Designing a minibinder against U8 snoRNA-decapping enzyme

The target was the U8 snoRNA-decapping enzyme from Digenea.

Target sequence: MITPLQKLSTSFPQFVYLGEQLQRVDPNGLKCAVHGMYFTNTDAKFLNEFSNRAYVMMHLRFDGHFGFPGGVVDPEDETIVSALNREVAEEMGATRADVAFRDEDFVVVHQCTRSKYLLYFFAKRVTMDQFEYLEQTTLRAEEYGRETMGVVRVPIYTMEEGFRGLPAFLTNSFAGNAKLQLLSGLLVSSILSWEEIHGALRASCPSSISA

Starting binder: MSEEEKEKDRAINQIMALIQEMNGGKMSQEELVELVNKVMALDLESLKEMLAKVEKEAAEQARRR

This is the structural model for those sequences.
Amino acid sequence: MITPLQKLSTSFPQFVYLGEQLQRVDPNGLKCAVHGMYFTNTDAKFLNEFSNRAYVMMHLRFDGHFGFPGGVVDPEDETIVSALNREVAEEMGATRADVAFRDEDFVVVHQCTRSKYLLYFFAKRVTMDQFEYLEQTTLRAEEYGRETMGVVRVPIYTMEEGFRGLPAFLTNSFAGNAKLQLLSGLLVSSILSWEEIHGALRASCPSSISA
Amino acid sequence: MSEEEKEKDRAINQIMALIQEMNGGKMSQEELVELVNKVMALDLESLKEMLAKVEKEAAEQARRR
């Protein structure tokens, strides 16, 4: 049976779905990268009308692309998740154990058809206090103002006219498979349904956006 | 990125999706990576031929379910 994440990946031709089980595959020394999504559920409504559902954190990168905290897995990293937590400490200044990613936070792995990179993705539900802690420490991290130019809360609502909010956000530039990662995380975490995600993708398509 | 490259990406992605569906998700990640690397090495004409074969096999399998 094809999973919802496998189905979603077919909309992103450069990224082949490899599964939802955490395994480190390195038979020929393929390069690996790992990234993680922090999110917190909320009952808050934007303008008392549009449910936020959750706050989801992404970084505006030095190159103008949106991405998640993470990076290349080094040979010295013991596990995929330990590499992710090393990158979080470096990029976000976050070293508290209660915000560390764990193996059960694993979502999906993809392979890039061009670089052959294996792209591991994690998603961790945190409390609002933890989320705010992560935002605060990121602003104080050494990489802030260097590799990380901003921290954003992703607008995952869609406003009444059908474009402002998530569809508009999806028209930005994303690093690697970060757009696929965002949507995969929203789906697995039950923040948005398949129909809502597919609808946002369709609404973000240039041919569906008239001047 | 060239239209040929985009077309190759779509074919590769489709081939892999169909093969995984046909195998019920039972292939190991190592098997999948090995297959992706082999498929990525094919030129566009070979990819189109392989896609046609896999589509035919997938349709045949679906009718038997």

All structures and binding changes here came from computational prediction, and none was measured.

Trial 1, G24Q, was predicted to strengthen binding. Glycine in this binder loop had only grazed target M1, and glutamine found no lasting partner, so the contacts did not explain the gain. This variant became the parent, the design on which further mutations were made.

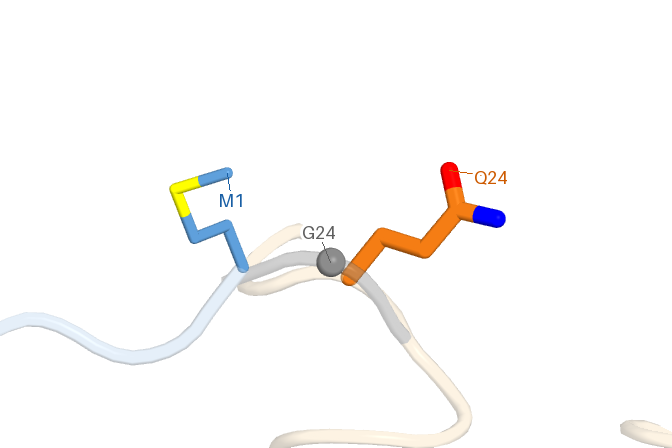
G24Q near target M1, with the old side chain in gray, the new one in orange and the target in blue. Here and below, any dashes link polar atoms that lie close in one sampled model; only those that persist from model to model count as bonds in the text.

Trial 2 paired Q20S with E21W in helix 1 and was predicted to weaken binding greatly. The shorter serine traded a hydrogen bond to the target's Y17 backbone for one to its Q6, while tryptophan lost glutamate's contact with target I2. Binder E5 also let go of target R114. Neither mutation was kept.

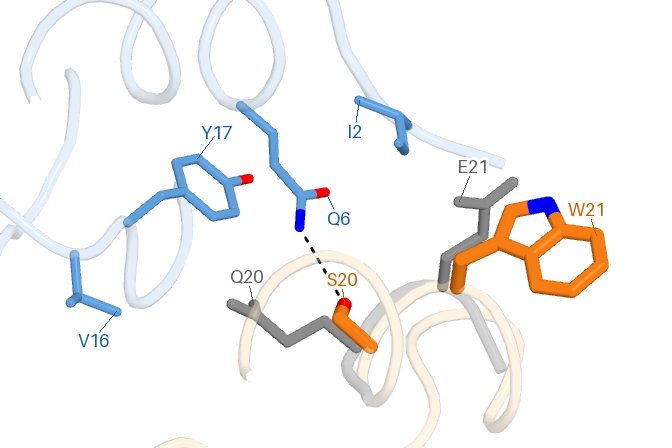
Q20S and E21W with target I2, Q6, V16 and Y17.

In trial 3, E5N and D9L were predicted to destabilize the complex severely and were dropped. In the parent's first helix, E5 had hydrogen-bonded to target R114, while D9 formed a salt bridge with that arginine and a hydrogen bond with target T113. The variant could not be placed reliably, but removing two acids beside a positive charge was a likely cause.

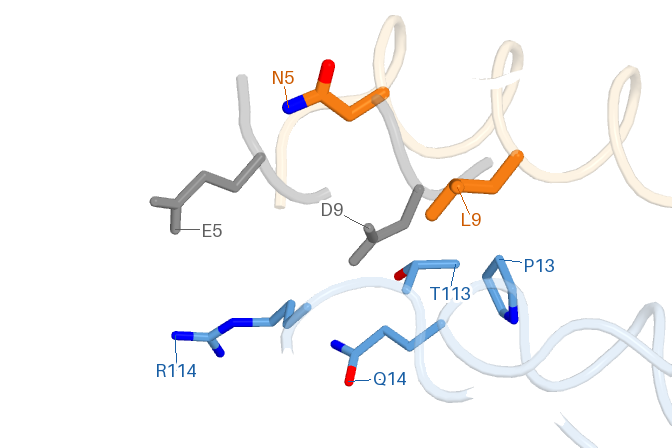
E5N and D9L with target P13, Q14, T113 and R114.

Trial 4 combined N13I, M16Y, Q29S and V33L, and predicted binding weakened sharply. Binder N13 had hydrogen-bonded to the target backbone at F12, P13 and F15, which an isoleucine side chain cannot do. Binder M16, Q29 and V33 had rested against target V16, Q23 and V25, respectively. With the new arrangement uncertain, no single mutation could be blamed, and the parent stayed.

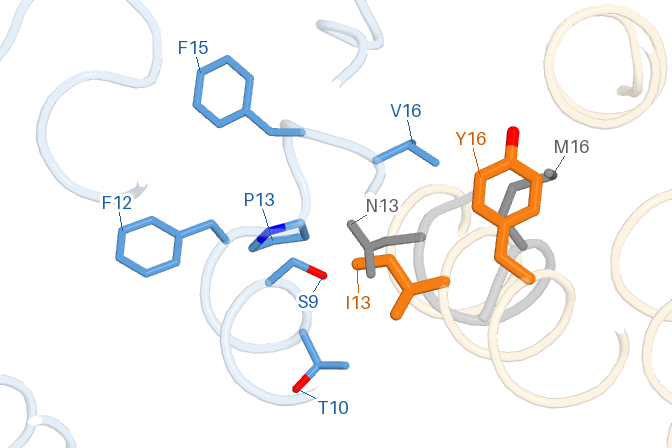
N13I and M16Y with target F12, P13, F15 and V16.

Trial 5, with E21N, Q29R, E30K and N37R, was predicted to weaken binding. N21 gained hydrogen bonds to the backbone of target M1 and I2, and R29 reached target L18 and V109. However, K30 lost contact with target V25, and R37 lost the hydrogen bond to target Q111. These helix 2 losses may have outweighed the gains, and the set was discarded.

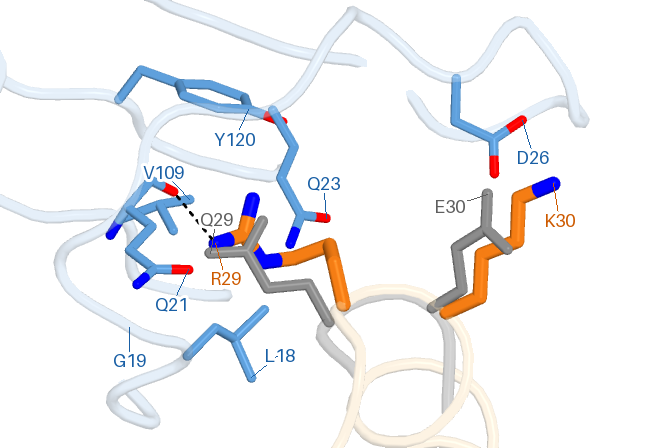
Q29R and E30K with target L18, Q21, Q23, D26 and V109.

V33G, in trial 6, was predicted to destabilize the complex greatly and was not kept. Valine had leaned on target V25, and the variant had no dependable placement. Glycine probably removed useful nonpolar surface and may also have loosened helix 2.

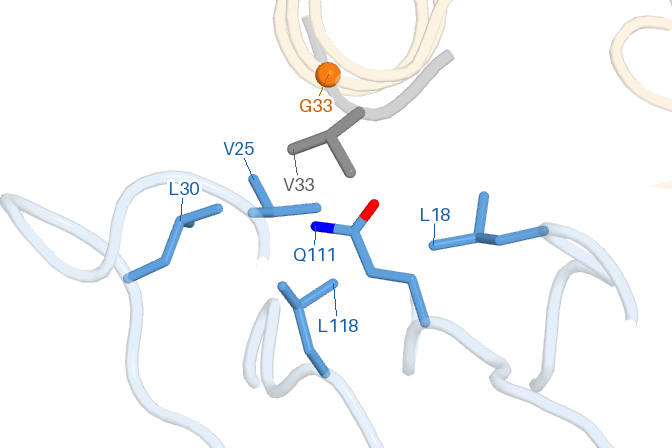
V33G laid onto the parent's pose, with target L18, V25, L30 and L118.

Trial 7, R10K, left predicted binding essentially unchanged. Lysine lay against target P13 as arginine had, suggesting that either long, basic side chain suited this spot on helix 1. The parent was retained.

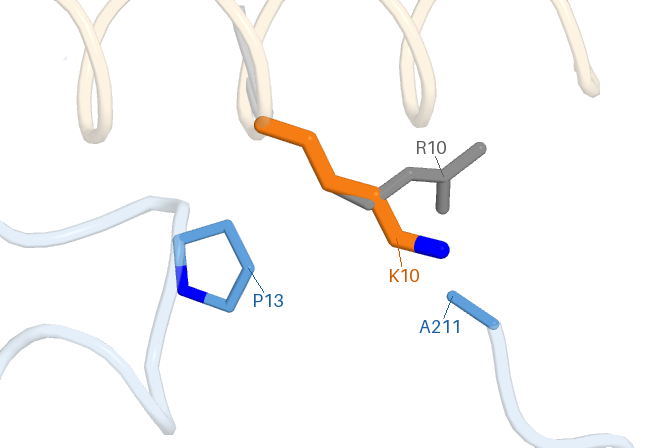
R10K with target P13 and A211.

Trial 8, D9K, was predicted to weaken binding drastically and was rejected. Aspartate had touched target P13 and Q14 and bonded to target T113 and R114. Lysine's contacts were uncertain, but the charge reversal plausibly turned attraction to that arginine into repulsion.

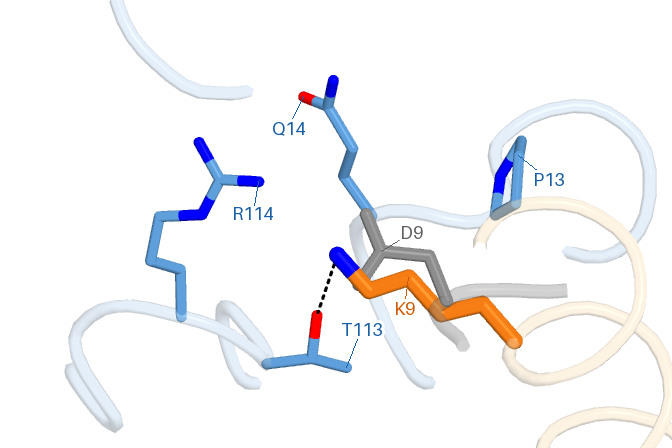
D9K with target P13, Q14, T113 and R114.

In trial 9, M1P and Q24E made little difference to predicted stability. The binder's first residue shifted from target Q14 to R114, binder E5 lost its hydrogen bond to that arginine, and E24 only brushed target M1. Both loop positions seemed tolerant of these changes, but neither mutation was carried forward.

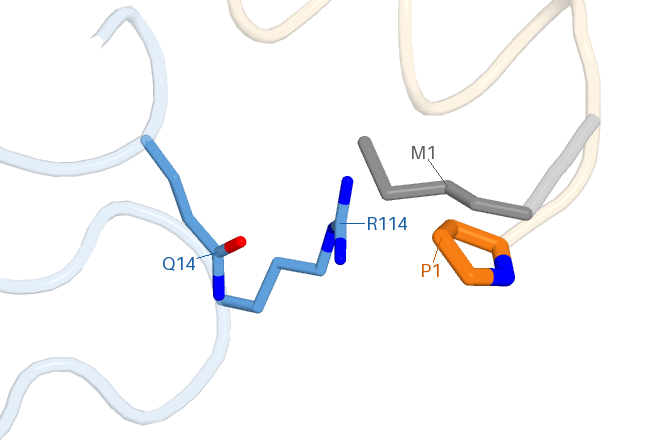
M1P with target Q14 and R114.

Trial 10 introduced D9Y, I12L, N13F and N37F, which were predicted to destabilize the complex severely. Aromatic rings replaced three polar groups that had bonded to target T113, R114, Q111 and the backbone around P13, whereas binder I12 had made only faint contact. Losing those bonds probably mattered, although no trustworthy arrangement emerged. The parent stood.

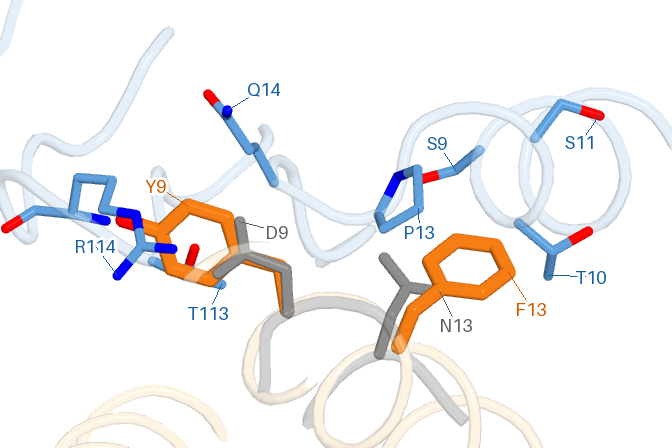
D9Y and N13F laid onto the parent's pose, with target P13, Q14, T113 and R114.

Trial 11 paired G25N with E30Q and was predicted to stabilize the complex. Where the loop glycine had lacked a partner, N25 hydrogen-bonded to target Q6 and the target's M1 backbone. Q30 moved from target V25 to D26 and bonded to its backbone, perhaps because a neutral amide approaches aspartate more easily than glutamate does. Target R114 also gained a salt bridge with binder E5 and contact with binder M1. The pair shared the credit and entered the parent.

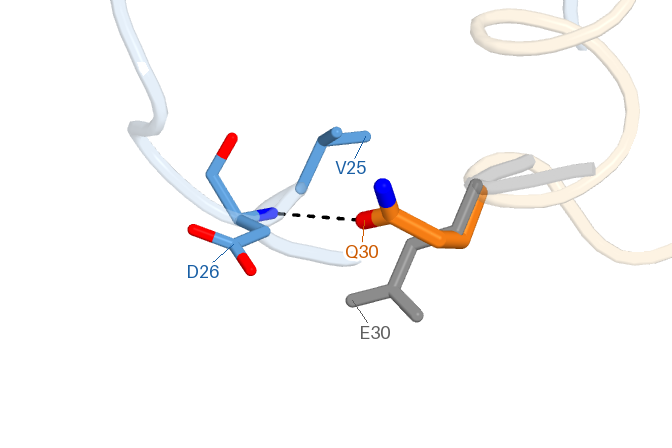
E30Q with target V25 and D26.

Trial 12, Q29M, was predicted to leave binding about the same. Methionine gave up the hydrogen bond to the target's Q21 backbone, but added a backbone hydrogen bond with target Q23 and nonpolar contact with target L18, V25 and V109. The exchange apparently balanced out, and the parent kept glutamine.

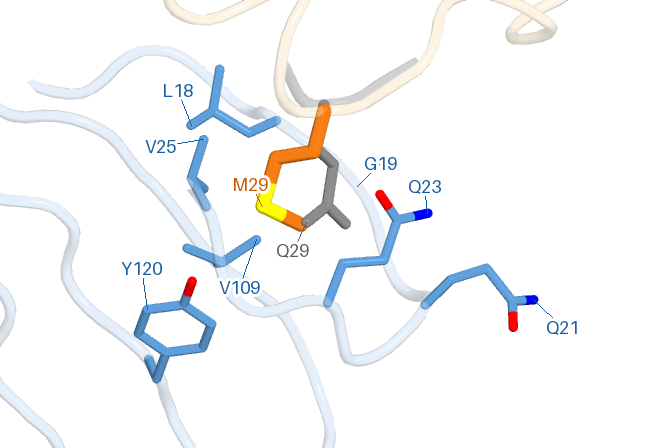
Q29M with target L18, Q21, Q23, V25 and V109.

With M1F and E5Y in trial 13, predicted binding became much weaker. Phenylalanine preserved contact with target R114, but tyrosine only skimmed it, losing glutamate's salt bridge and hydrogen bond. Binder Q30 also lost its bond to target D26. The missing acid seemed the likeliest cause, though it was not tested alone. Both mutations were dropped.

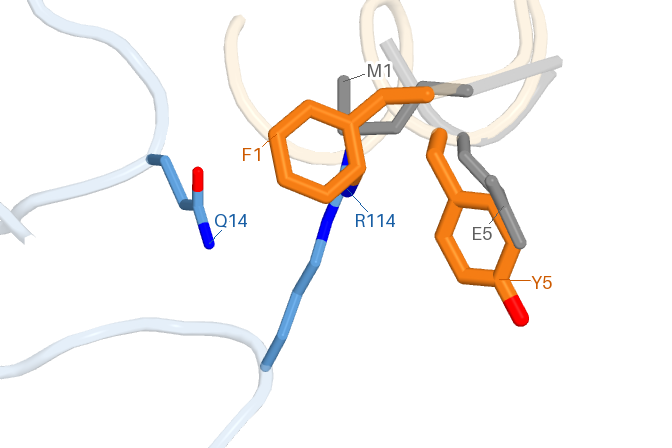
M1F and E5Y with target Q14 and R114.

Trial 14, N25L with Q29Y, was predicted to weaken binding greatly. Leucine lost the loop's hydrogen bonds to target M1 and Q6. Tyrosine spread across target L18, V25 and V109 and bonded to the target backbone from G19 to Q21. Either the loop's loss dominated or the bulky ring carried a cost that its contacts did not reveal. The parent was unchanged.

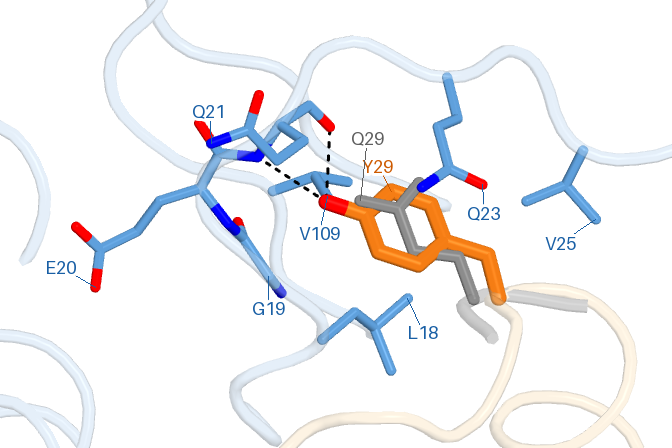
Q29Y with target L18, G19, E20, Q21, V25 and V109.

Q29L, in trial 15, had no clear effect on predicted stability and was not adopted. Leucine covered much the same patch as methionine had, plus target Y120. Lost interactions may have offset this, namely glutamine's bond to target Q21, binder E5's salt bridge to target R114 and binder N25's bond to target Q6.

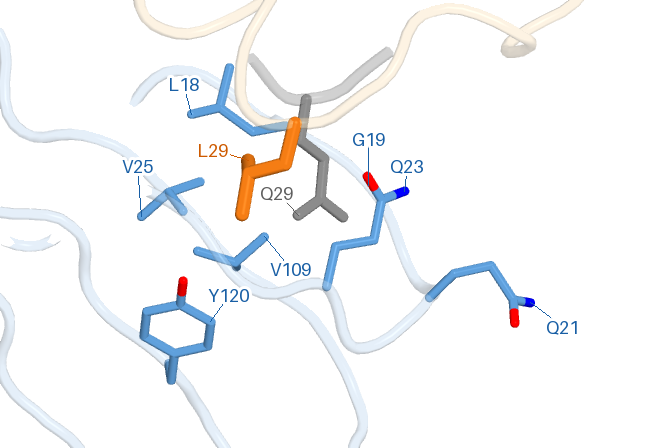
Q29L with target L18, Q23, V25, V109 and Y120.

Trial 16, L32I, was predicted to destabilize the complex greatly. Both side chains touched target L18, and binder Q29 and V33 even gained contact with it, so the contacts left the result unexplained. Isoleucine branches nearer the backbone and may have fitted helix 2 less well. Leucine stayed.

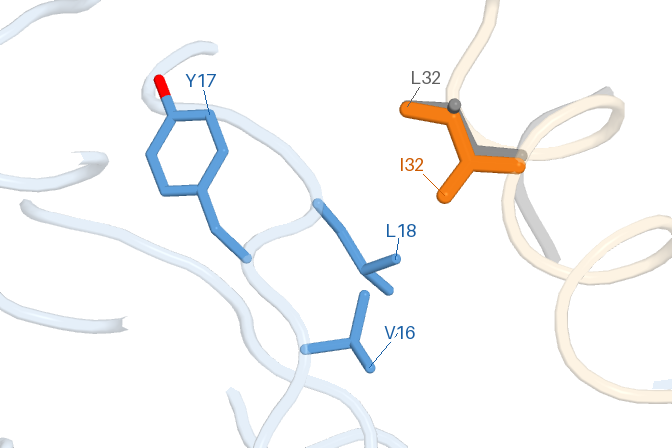
L32I with target V16, Y17 and L18.

Trial 17 combined K6E, V33S, V36Q and M40L, and was predicted to weaken binding sharply. Binder K6 had grazed target R114, V33 had lightly met a largely nonpolar patch, V36 had touched target Q111, and M40 had lain against target T113 and K116. Making both valines polar may have spoiled the face of helix 2, but the variant's placement was too uncertain to tell. It was set aside.

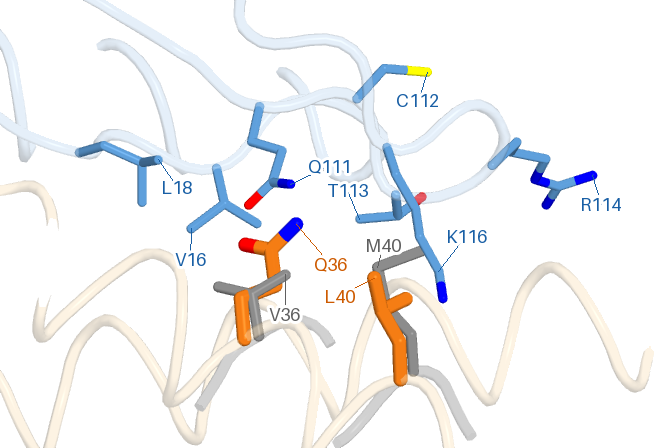
V36Q and M40L with target V16, Q111, T113 and K116.

Trial 18 combined R10Y, A17T, Q29M and M40K, and was predicted to strengthen binding. Y10 kept only slight contact with target P13, while T17 settled against target T10 more fully than alanine had. M29 again covered target L18, V25 and V109. K40 left target K116 but stayed on target T113 and added hydrogen bonds to the backbone of target C112 and S115, a role suited to lysine's amino group. Since Q29M alone had been neutral, the gain probably involved the other mutations, though none was isolated. All four were kept.

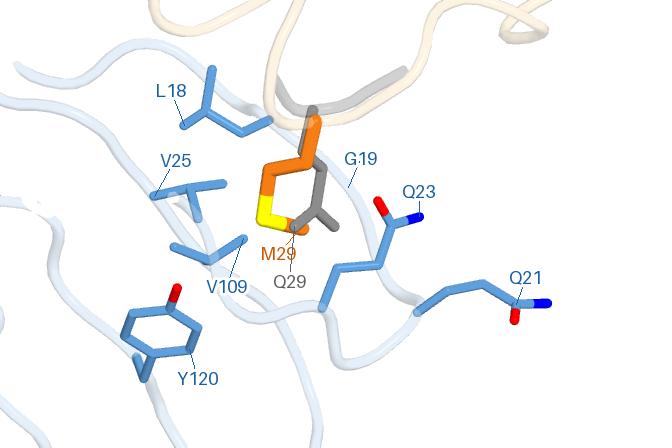
Q29M with target L18, Q23, V25, V109 and Y120.

That variant was the best overall and was predicted to bind far more strongly than the starting design. It carried R10Y, A17T, G24Q, G25N, Q29M, E30Q and M40K.

Final binder: MSEEEKEKDYAINQIMTLIQEMNQNKMSMQELVELVNKVKALDLESLKEMLAKVEKEAAEQARRR

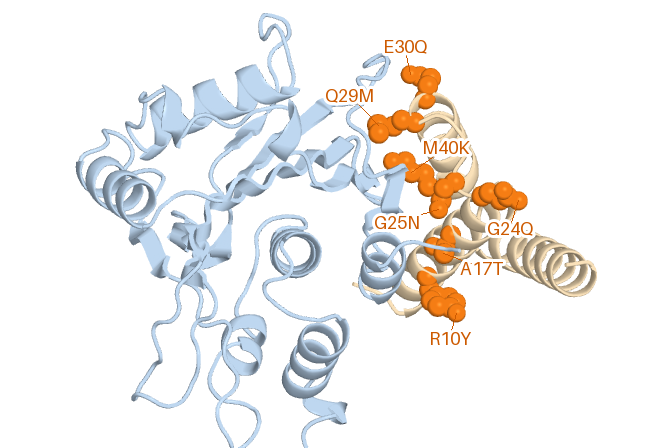
The final complex, with the target in pale blue, the binder in pale orange and side chains that differ from the start as orange spheres.

On helix 1, the predictions favored acids at binder positions 5 and 9 facing target R114, and amides at 13 and 20 bonding to the target backbone. In the loop, they favored glutamine at 24 and asparagine at 25, the latter reaching target Q6. On helix 2, they favored leucine at 32 against target L18, valines at 33 and 36, and hydrogen bonding from binder Q30, N37 and K40. Position 29 accepted glutamine, methionine or leucine about equally. Single mutations argued most clearly against lysine at 9, isoleucine at 32 and glycine at 33. Combined mutations argued, less decisively, against replacing the polar groups at 5, 13, 25 and 37 with nonpolar or aromatic side chains.